# A nanobody against archaeal ribosomal protein L18e

The nanobody covered a surface of the archaeal 50S ribosomal protein L18e where an N-terminal helix lay beside short strands, a loop and another helix. All structures and binding effects described here were computed, and none was tested experimentally.

Target sequence: MKDSFATAVTEELQRAGRGKDAKFLGNISRLMSKPRKNLASVNLAKLDRITKKGEVVVVPGKLLGTGLLAHKLEIYSFGASKAAVEGVEKAGGSISPILELVKKHPKGTGVRIIK

Starting nanobody: QVQLQESGGGLVQPGGSLRLSCAASGSIEGLSTAGWYRQTPGNQRELVATIYMMWPGKYADSLKGRFTISRENAENTVYLQMNSLKPEDTAIYYCKYEEEGFTLRKPDYWGQGTQVTVSS

Computed backbone of the complex, before any changes:
């Protein structure tokens, strides 16, 4: 079954990636082109374990609310559970739809991709 | 061309539940935001809930957790589950689809509305 939202996000990132210095967005678009069952699925416990306070992170898939995130992160993901959004915000961070990368971090400098 | 068809309205007693559906047909691929609005006579349409892609729904503060918006991306259908209905919820409910993002696509689409009546 084809995920129409993942396709739409992929196409929008590809369009943005045609601009100068947009290789990062093209890379994210490619990661999002995988079949839905192969897209990343990352929970808060994993993020807490492998990231540091203040990092900017892209999850090319869904963020899940299992576990506890104990430090501030700036997160961009294709999707998120309600518990994940609440957990990120409670830690003082932010979580936004992945297309916000076009405005906020088009070159991807310092942005870490977490599967 | 996008066409929206609402269903699920009707008459219900206070405390009851209804589930509204909004089925979309046509070229809706890439329409990222769907929502529900309601209107009483003489007033402007007011926001009830919105849902962006695979993200959690957002709700008007006055609902206090009684309503849940959900979306089936494979079926192009958005739902509004309404629980613990009150007479104040009586209104015409409209679904809306819109495109959000940085692209040139800007159409908003509205359904024809479905009446919800909660008798006192």
């Amino acid at each position: 079954m084809k995920d129409s939202f993942a396709t739409a996000v992929t196409e929008e990132l590809q369009r943005a990636g045609r601009g100068k210095d947009a290789k990062f967005l093209g890379n994210i678009s490619r990661l999002m082109s995988k079949p839905r069952k192969n897209l990343a699925s990352v929970n808060l416990a994993k993020l807490d374990r492998i990231t540091k306070k203040g990092e900017v992170v892209v999850v090319p898939g869904k963020l899940l609310g299992t576990g506890l995130l104990a430090h501030k992160l700036e997160i961009y993901s294709f999707g998120a559970s309600k518990a994940a959004v609440e957990g990120v915000e409670k830690a003082g961070g932010s979580i936004s739809p992945i297309l916000e990368l076009v405005k906020k971090h088009p070159k991807g400098t310092g942005v870490r991709i977490i599967k | 061309q996008v066409q929206l068809q609402e269903s699920g309205g009707g008459l219900v007693q206070p405390g009851g539940s209804l589930r509204l559906s909004c089925a979309a047909s046509g070229s809706i691929e890439g329409l990222s935001t769907a929502g529900w609005y309601r209107q009483t006579p003489g007033n402007q349409r007011e926001l009830v809930a919105t849902i962006y892609m695979m993200w959690p729904g957002k709700y008007a503060d006055s609902l206090k957790g009684r309503f849940t918006i959900s979306r089936e991306n494979a079926e192009n259908t958005v739902y509004l589950q309404m629980n613990s209905l009150k007479p104040e919820d009586t209104a015409i409910y409209y679904c809306k689809y819109e495109e959000e993002g940085f692209t040139l696509r800007k159409p908003d689409y509205w359904g024809q509305g479905t009446q919800v009546t909660v008798s006192s």

Residues were numbered sequentially along each chain, without an antibody numbering scheme. Initially, the binder's CDR2 lay over target F78–V85 and I95–P97 and reached F5, while CDR3 met target E12, L99 and V102. Each candidate carried several swaps and was compared with the baseline, the best design up to that point.

## The N-terminal helix and the F78 loop

The first candidate combined L31I, K58R, E100L and F102A, and predicted binding was improved. Binder E100 had made no stable contact, whereas leucine packed against target F5, A8, V9, E12 and L99, a largely nonpolar patch that plausibly suited it better than a carboxylate. Binder A102 kept target L99 and V102 but gave up E12, while I31 still grazed target F5 and R58 had no lasting partner. All four swaps entered the baseline.

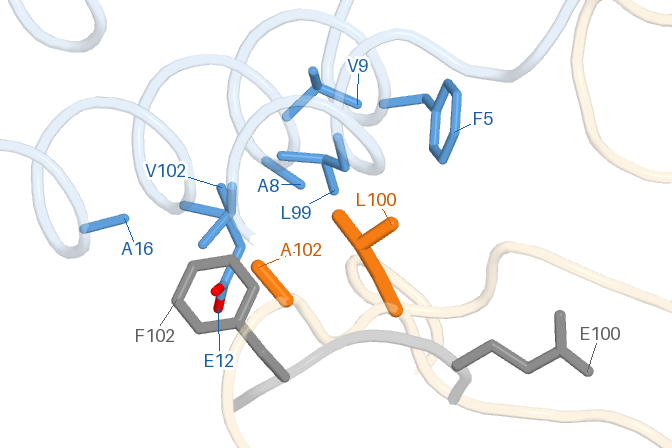
F102A and E100L near target F5, V9, E12, L99 and V102, with old side chains gray, new ones orange and target residues blue. In every panel, a dashed line is a polar contact in that particular model; the discussion ignores those that don't recur across predictions.

For E29S, S32N, M54D and W55F, the predicted effect was negative. Phenylalanine lacked the indole NH of binder W55, and the hydrogen bond to the target F78 backbone disappeared, along with packing on V85 and S96. Binder D54 kept methionine's contacts, but positions 32, 52 and 100 all lost target F5. Either set of losses could have contributed, and the baseline stood.

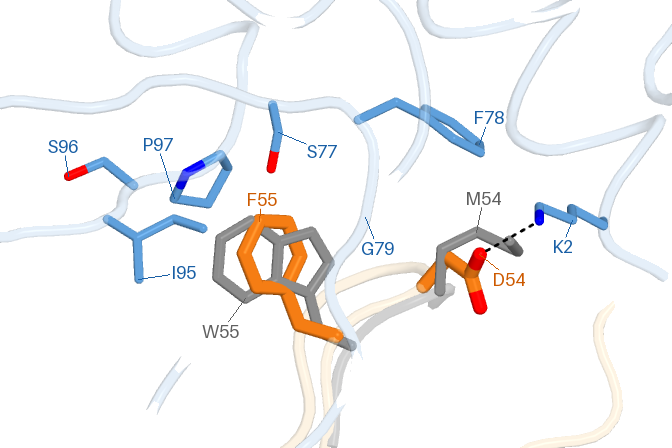
W55F and M54D beside target F78, G79, I95 and P97.

M54P with L100P was predicted to be very harmful, and no reliable pose emerged. Binder M54 had formed a backbone hydrogen bond with target A80, and L100 had covered the helix patch. Proline lacks a backbone NH and restricts loop shape, so it may have disturbed either site.

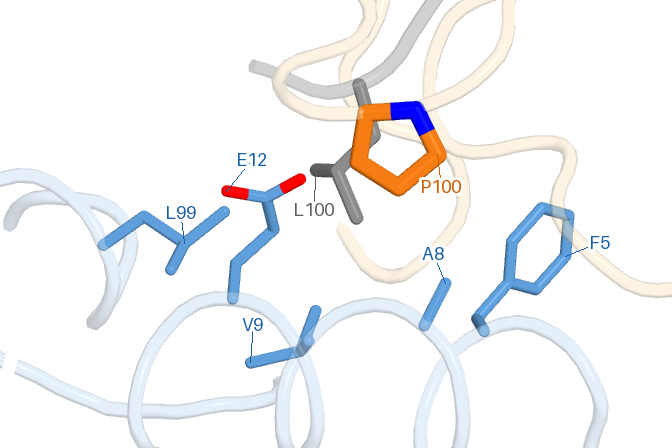
L100P with target F5, A8, V9, E12 and L99.

W55F paired with G101L was expected to help. Binder F55 again lacked the hydrogen bond and the contact with target V85, but packed on F78, G79, A80, I95, S96 and P97. Binder L101 only brushed target L99, and A102 shifted from target V102 to E12. These contacts did not explain the gain, but suggested that the indole hydrogen bond was dispensable. Both swaps were carried forward.

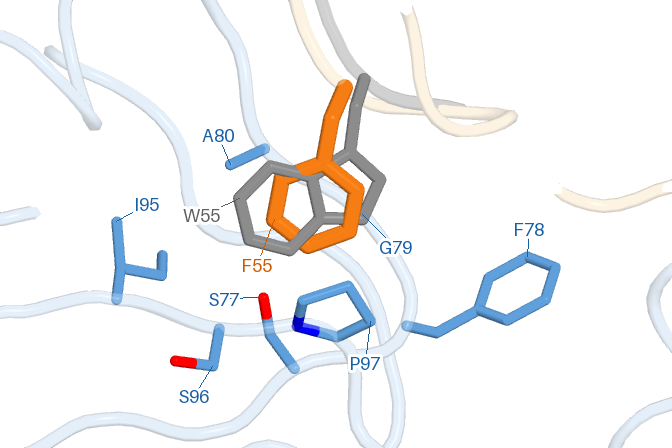
W55F against target F78, G79, A80, I95, S96 and P97.

The predicted effect of F55I and A102L was strongly negative, with no dependable model of the complex. Branched isoleucine may have fitted poorly where the flat ring of binder F55 had lain across the target's loop and strand. A role for the larger residue at binder 102, near target E12, could not be excluded.

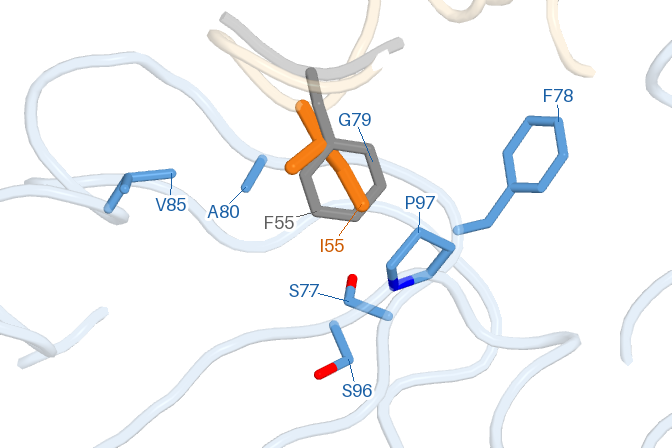
F55I near target F78, G79, A80, S96 and P97.

## Around target F5, P97 and E89

Y52W and R58S sharply reduced predicted binding and left the pose unresolved. In the baseline, binder Y52 packed on target F5 and P97, and R58 by then formed a salt bridge with target E89. Tryptophan added bulk at the first site, and short, neutral serine could not supply the charge pair at the second.

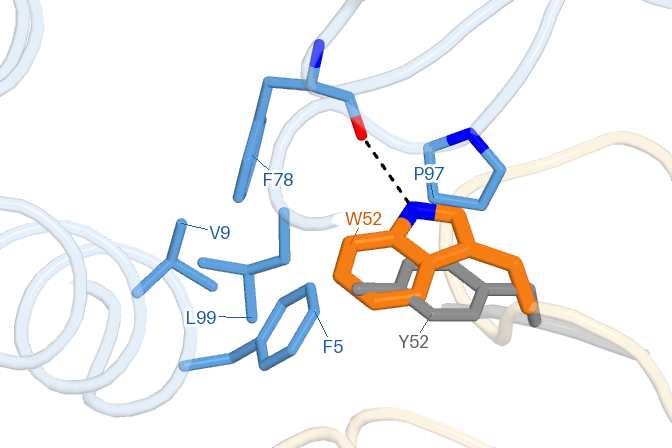
Y52W among target F5, V9, F78, P97 and L99.

Together, R58H, L100I, L101Y and K106I were expected to hurt considerably. Binder H58, shorter than arginine and mostly uncharged, lost the bridge to target E89. Binder I100 retained target A8 and L99 but exchanged F5 for V9. Binder Y101 merely grazed target E12 and position 106 stayed off the interface, making the swaps at 58 and 100 the likelier causes.

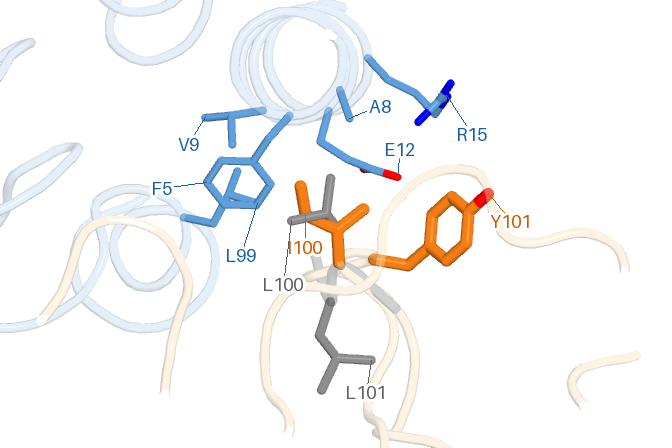
L100I and L101Y alongside target F5, A8, V9, E12 and L99.

With E29S, Y52L, M54D and R58K, predicted binding was greatly reduced. The pose shifted, and binder D54 gained a salt bridge to target K62 and a backbone hydrogen bond to F78. However, binder positions 32, 52, 54 and 100 lost target F5, although I31 moved closer to it. Binder K58 did not hold target E89 despite its positive charge. The new polar contacts apparently failed to offset these losses.

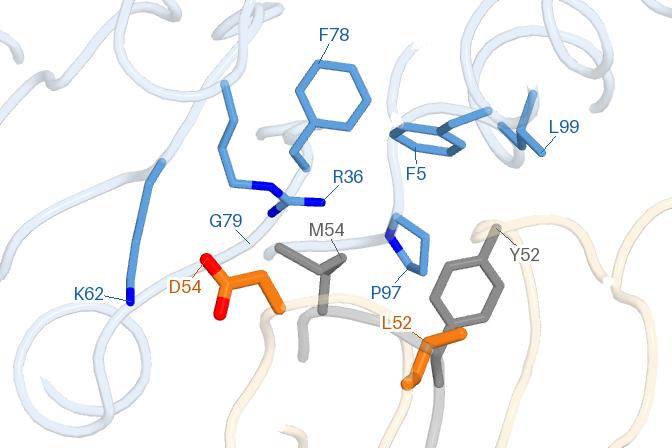
M54D and Y52L with target F5, K62, F78 and P97.

The next candidate carried Y52R, M54P, R58G and L100Y, and its predicted effect was severely negative. No credible pose was obtained. The swaps put a charge where binder Y52 had met nonpolar target F5 and P97, placed proline at the backbone link to target A80, removed the partner of target E89 and enlarged binder 100. Their effects could not be separated.

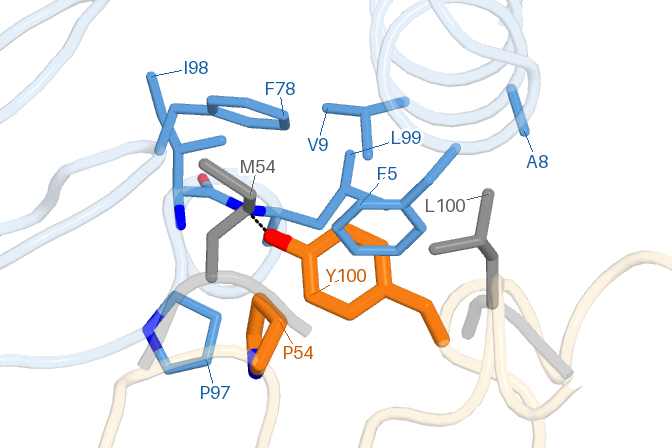
L100Y and M54P near target F5, V9, F78 and L99.

## The rim of the site and the CDR2 contacts

E29D, I31L, L101A and A102N left predicted binding essentially unchanged. Binder L31 packed on target A8, V9, E12 and L99, where isoleucine had only brushed F5. Meanwhile, binder L100 moved from target F5 and A8 toward P97 and the target's E100, and binder S32 lost F5. One leucine seemed to have taken over part of the other's role. The other swapped residues made slight contact at most, and the baseline was kept.

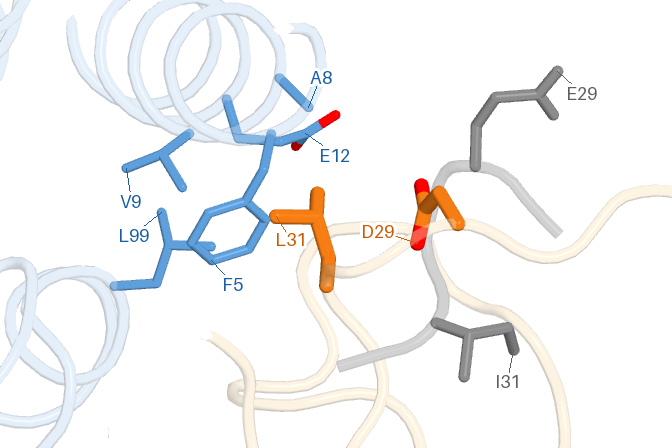
I31L and E29D near target F5, A8, V9, E12 and L99, with the old binder overlaid on the new pose.

E29S, Y52L, M53N and M54G were predicted to be harmful. Binder L52 kept target P97 but lost F5. Binder G54 preserved the backbone bond to target A80 but had no side chain to pack on F5 and F78. With binder N53 still against target F5 and S29 only skimming the helix, reduced nonpolar packing was a reasonable explanation.

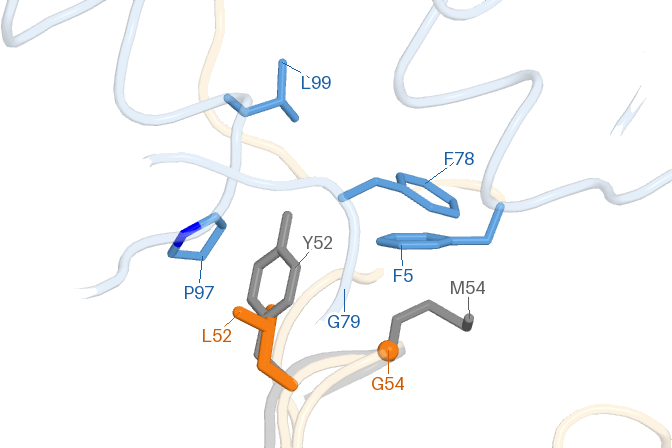
M54G and Y52L beside target F5, F78 and P97.

G30S plus P56R was expected to hurt badly and gave no trustworthy pose. Binder G30 had no stable contact, but P56 had packed on target S81, K82 and V85. Arginine there may have loosened the CDR2 turn or been repelled by target K82, although losing glycine could also have reshaped CDR1.

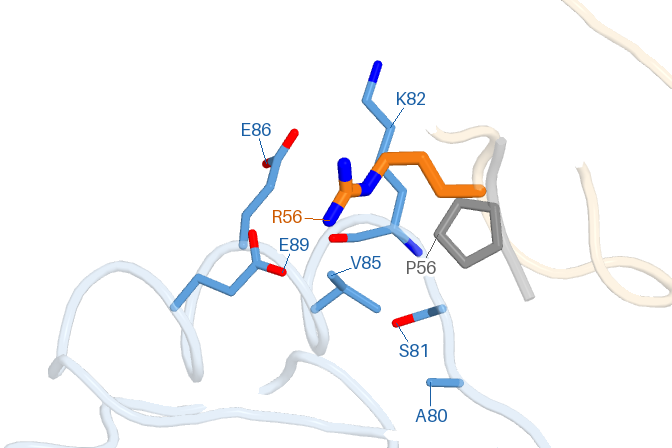
P56R near target S81, K82 and V85, with the variant overlaid on the earlier design's pose.

For M53T, L101H, L104S and R105P, the predicted effect was positive. Binder T53 packed on target F5 as methionine had, H101 lightly touched target E12 and L99, and positions 104 and 105 remained off the interface. Binder A102 returned from target E12 to V102, and M54 lost target F5. The contacts offered no clear explanation, though proline may have stiffened CDR3. This candidate became the baseline.

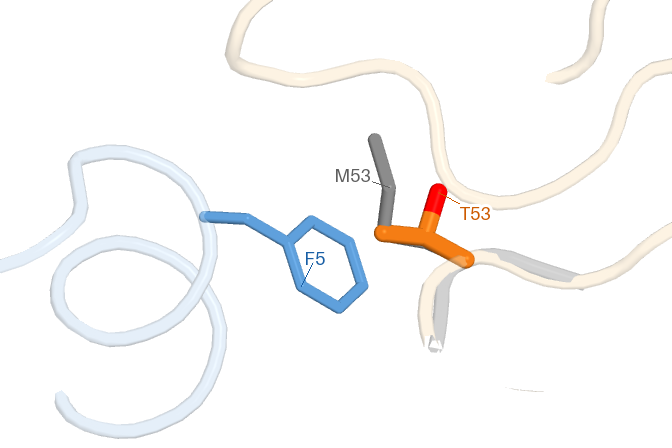
M53T next to target F5.

## The two helices and the surface between them

Predicted binding was heavily reduced by E29G, Y52N, F55L and L100F, and the complex could not be placed reliably. Both aromatic rings that had packed on target P97, binder Y52 and F55, were removed. Binder 29 also lost the side chain that had met target S4, and a rigid ring replaced the leucine on the helix patch. No single swap could be blamed.

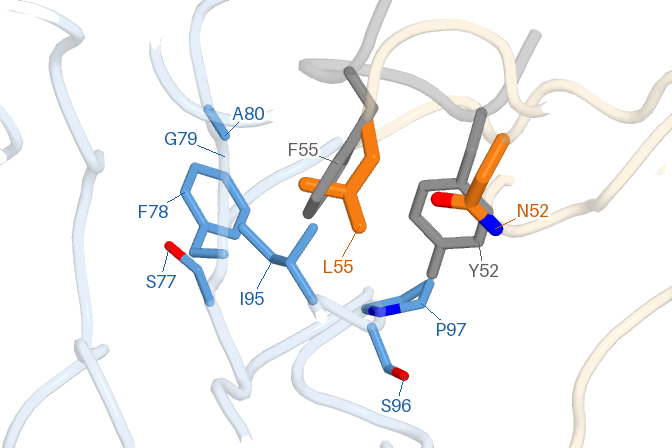
F55L and Y52N with target F78, G79, A80, I95 and P97.

E29Y, S32A, P56L and R58F also had a strongly negative predicted effect, again without a settled pose. Phenylalanine could not replace the salt bridge to target E89, and leucine lacked the backbone constraint of the proline beside target V85. The CDR1 swaps simultaneously altered the residues facing target S4 and F5.

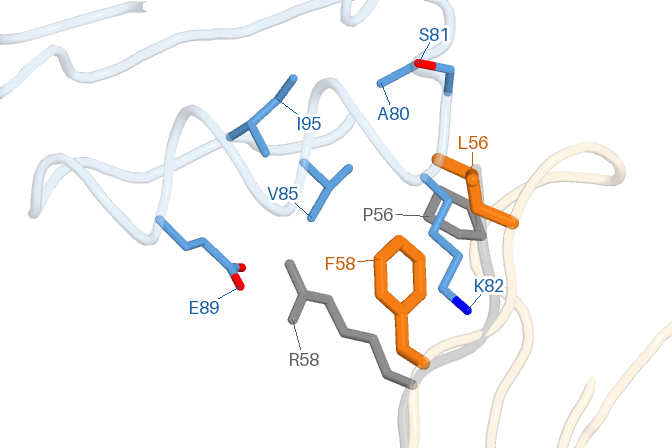
P56L and R58F near target K82, V85 and E89, with the variant overlaid on the earlier design's pose.

M54H, P56W, L100I and A102H were predicted to be highly harmful. Binder W56 kept target K82 but lost S81 and V85, and I100 kept target F5 and A8 but lost V9, E12 and L99. Binder H102 left target V102 and only grazed E12 and R15. Binder H54 retained methionine's contacts and added target F5, so the penalty probably arose from the lost packing elsewhere.

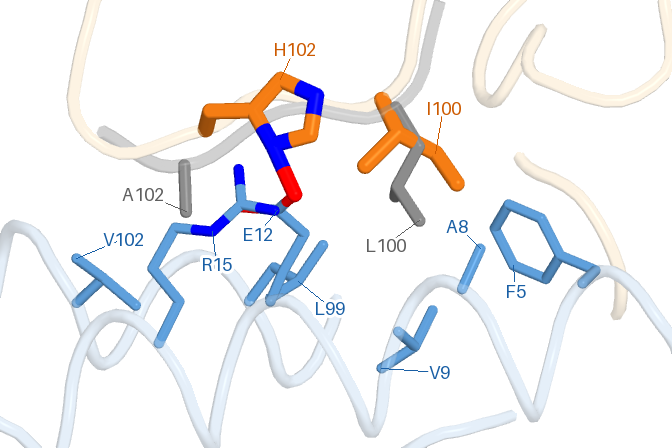
L100I and A102H by target F5, A8, V9, E12, L99 and V102.

The combination of I31L, Y52W, L100I and A102G was expected to hurt. Binder W52 held target P97 but not F5, I100 lost target E12, and G102, lacking alanine's methyl group, lost target V102. Binder L31 only brushed target F5, as isoleucine had. Several small packing losses may have added up, and the baseline stayed.

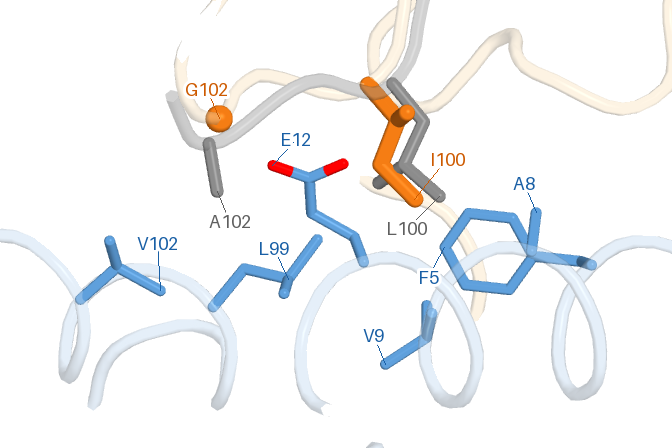
L100I and A102G facing target F5, V9, E12, L99 and V102.

## The resulting interface

The best design was the candidate that introduced M53T, L101H, L104S and R105P. It also carried L31I, W55F, K58R, E100L and F102A. Its modeled interface was well defined, and predicted binding was greatly improved over the start.

Final nanobody: QVQLQESGGGLVQPGGSLRLSCAASGSIEGISTAGWYRQTPGNQRELVATIYTMFPGRYADSLKGRFTISRENAENTVYLQMNSLKPEDTAIYYCKYEELHATSPKPDYWGQGTQVTVSS

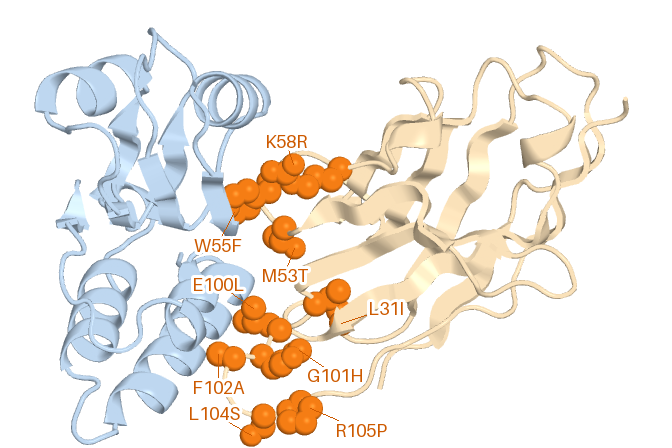
The final complex, with the target pale blue, the binder pale orange and side chains that differed from the start as orange spheres.

The predictions favored broad nonpolar coverage of this target, though grouped swaps left each preference an inference. Leucine at binder 100 suited the patch of target F5, A8, V9, E12 and L99. Tyrosine at 52 spanned target F5 and P97, with S32 and T53 also against F5. A flat ring at 55, phenylalanine in the best design, covered target F78–A80 and I95–P97.

Around this core, the models favored methionine at binder 54 against target F78, with its backbone bonded to A80, compact proline at 56 against target S81, K82 and V85, and arginine at 58 opposite target E89. Small alanine sufficed at binder 102 beside target V102, and position 101 accepted varied side chains. The predictions argued against proline at 54 or 100, isoleucine or aromatics at 100, aliphatic residues at 55, replacing Y52, P56 or R58, and trading packing on target F5 for new polar contacts.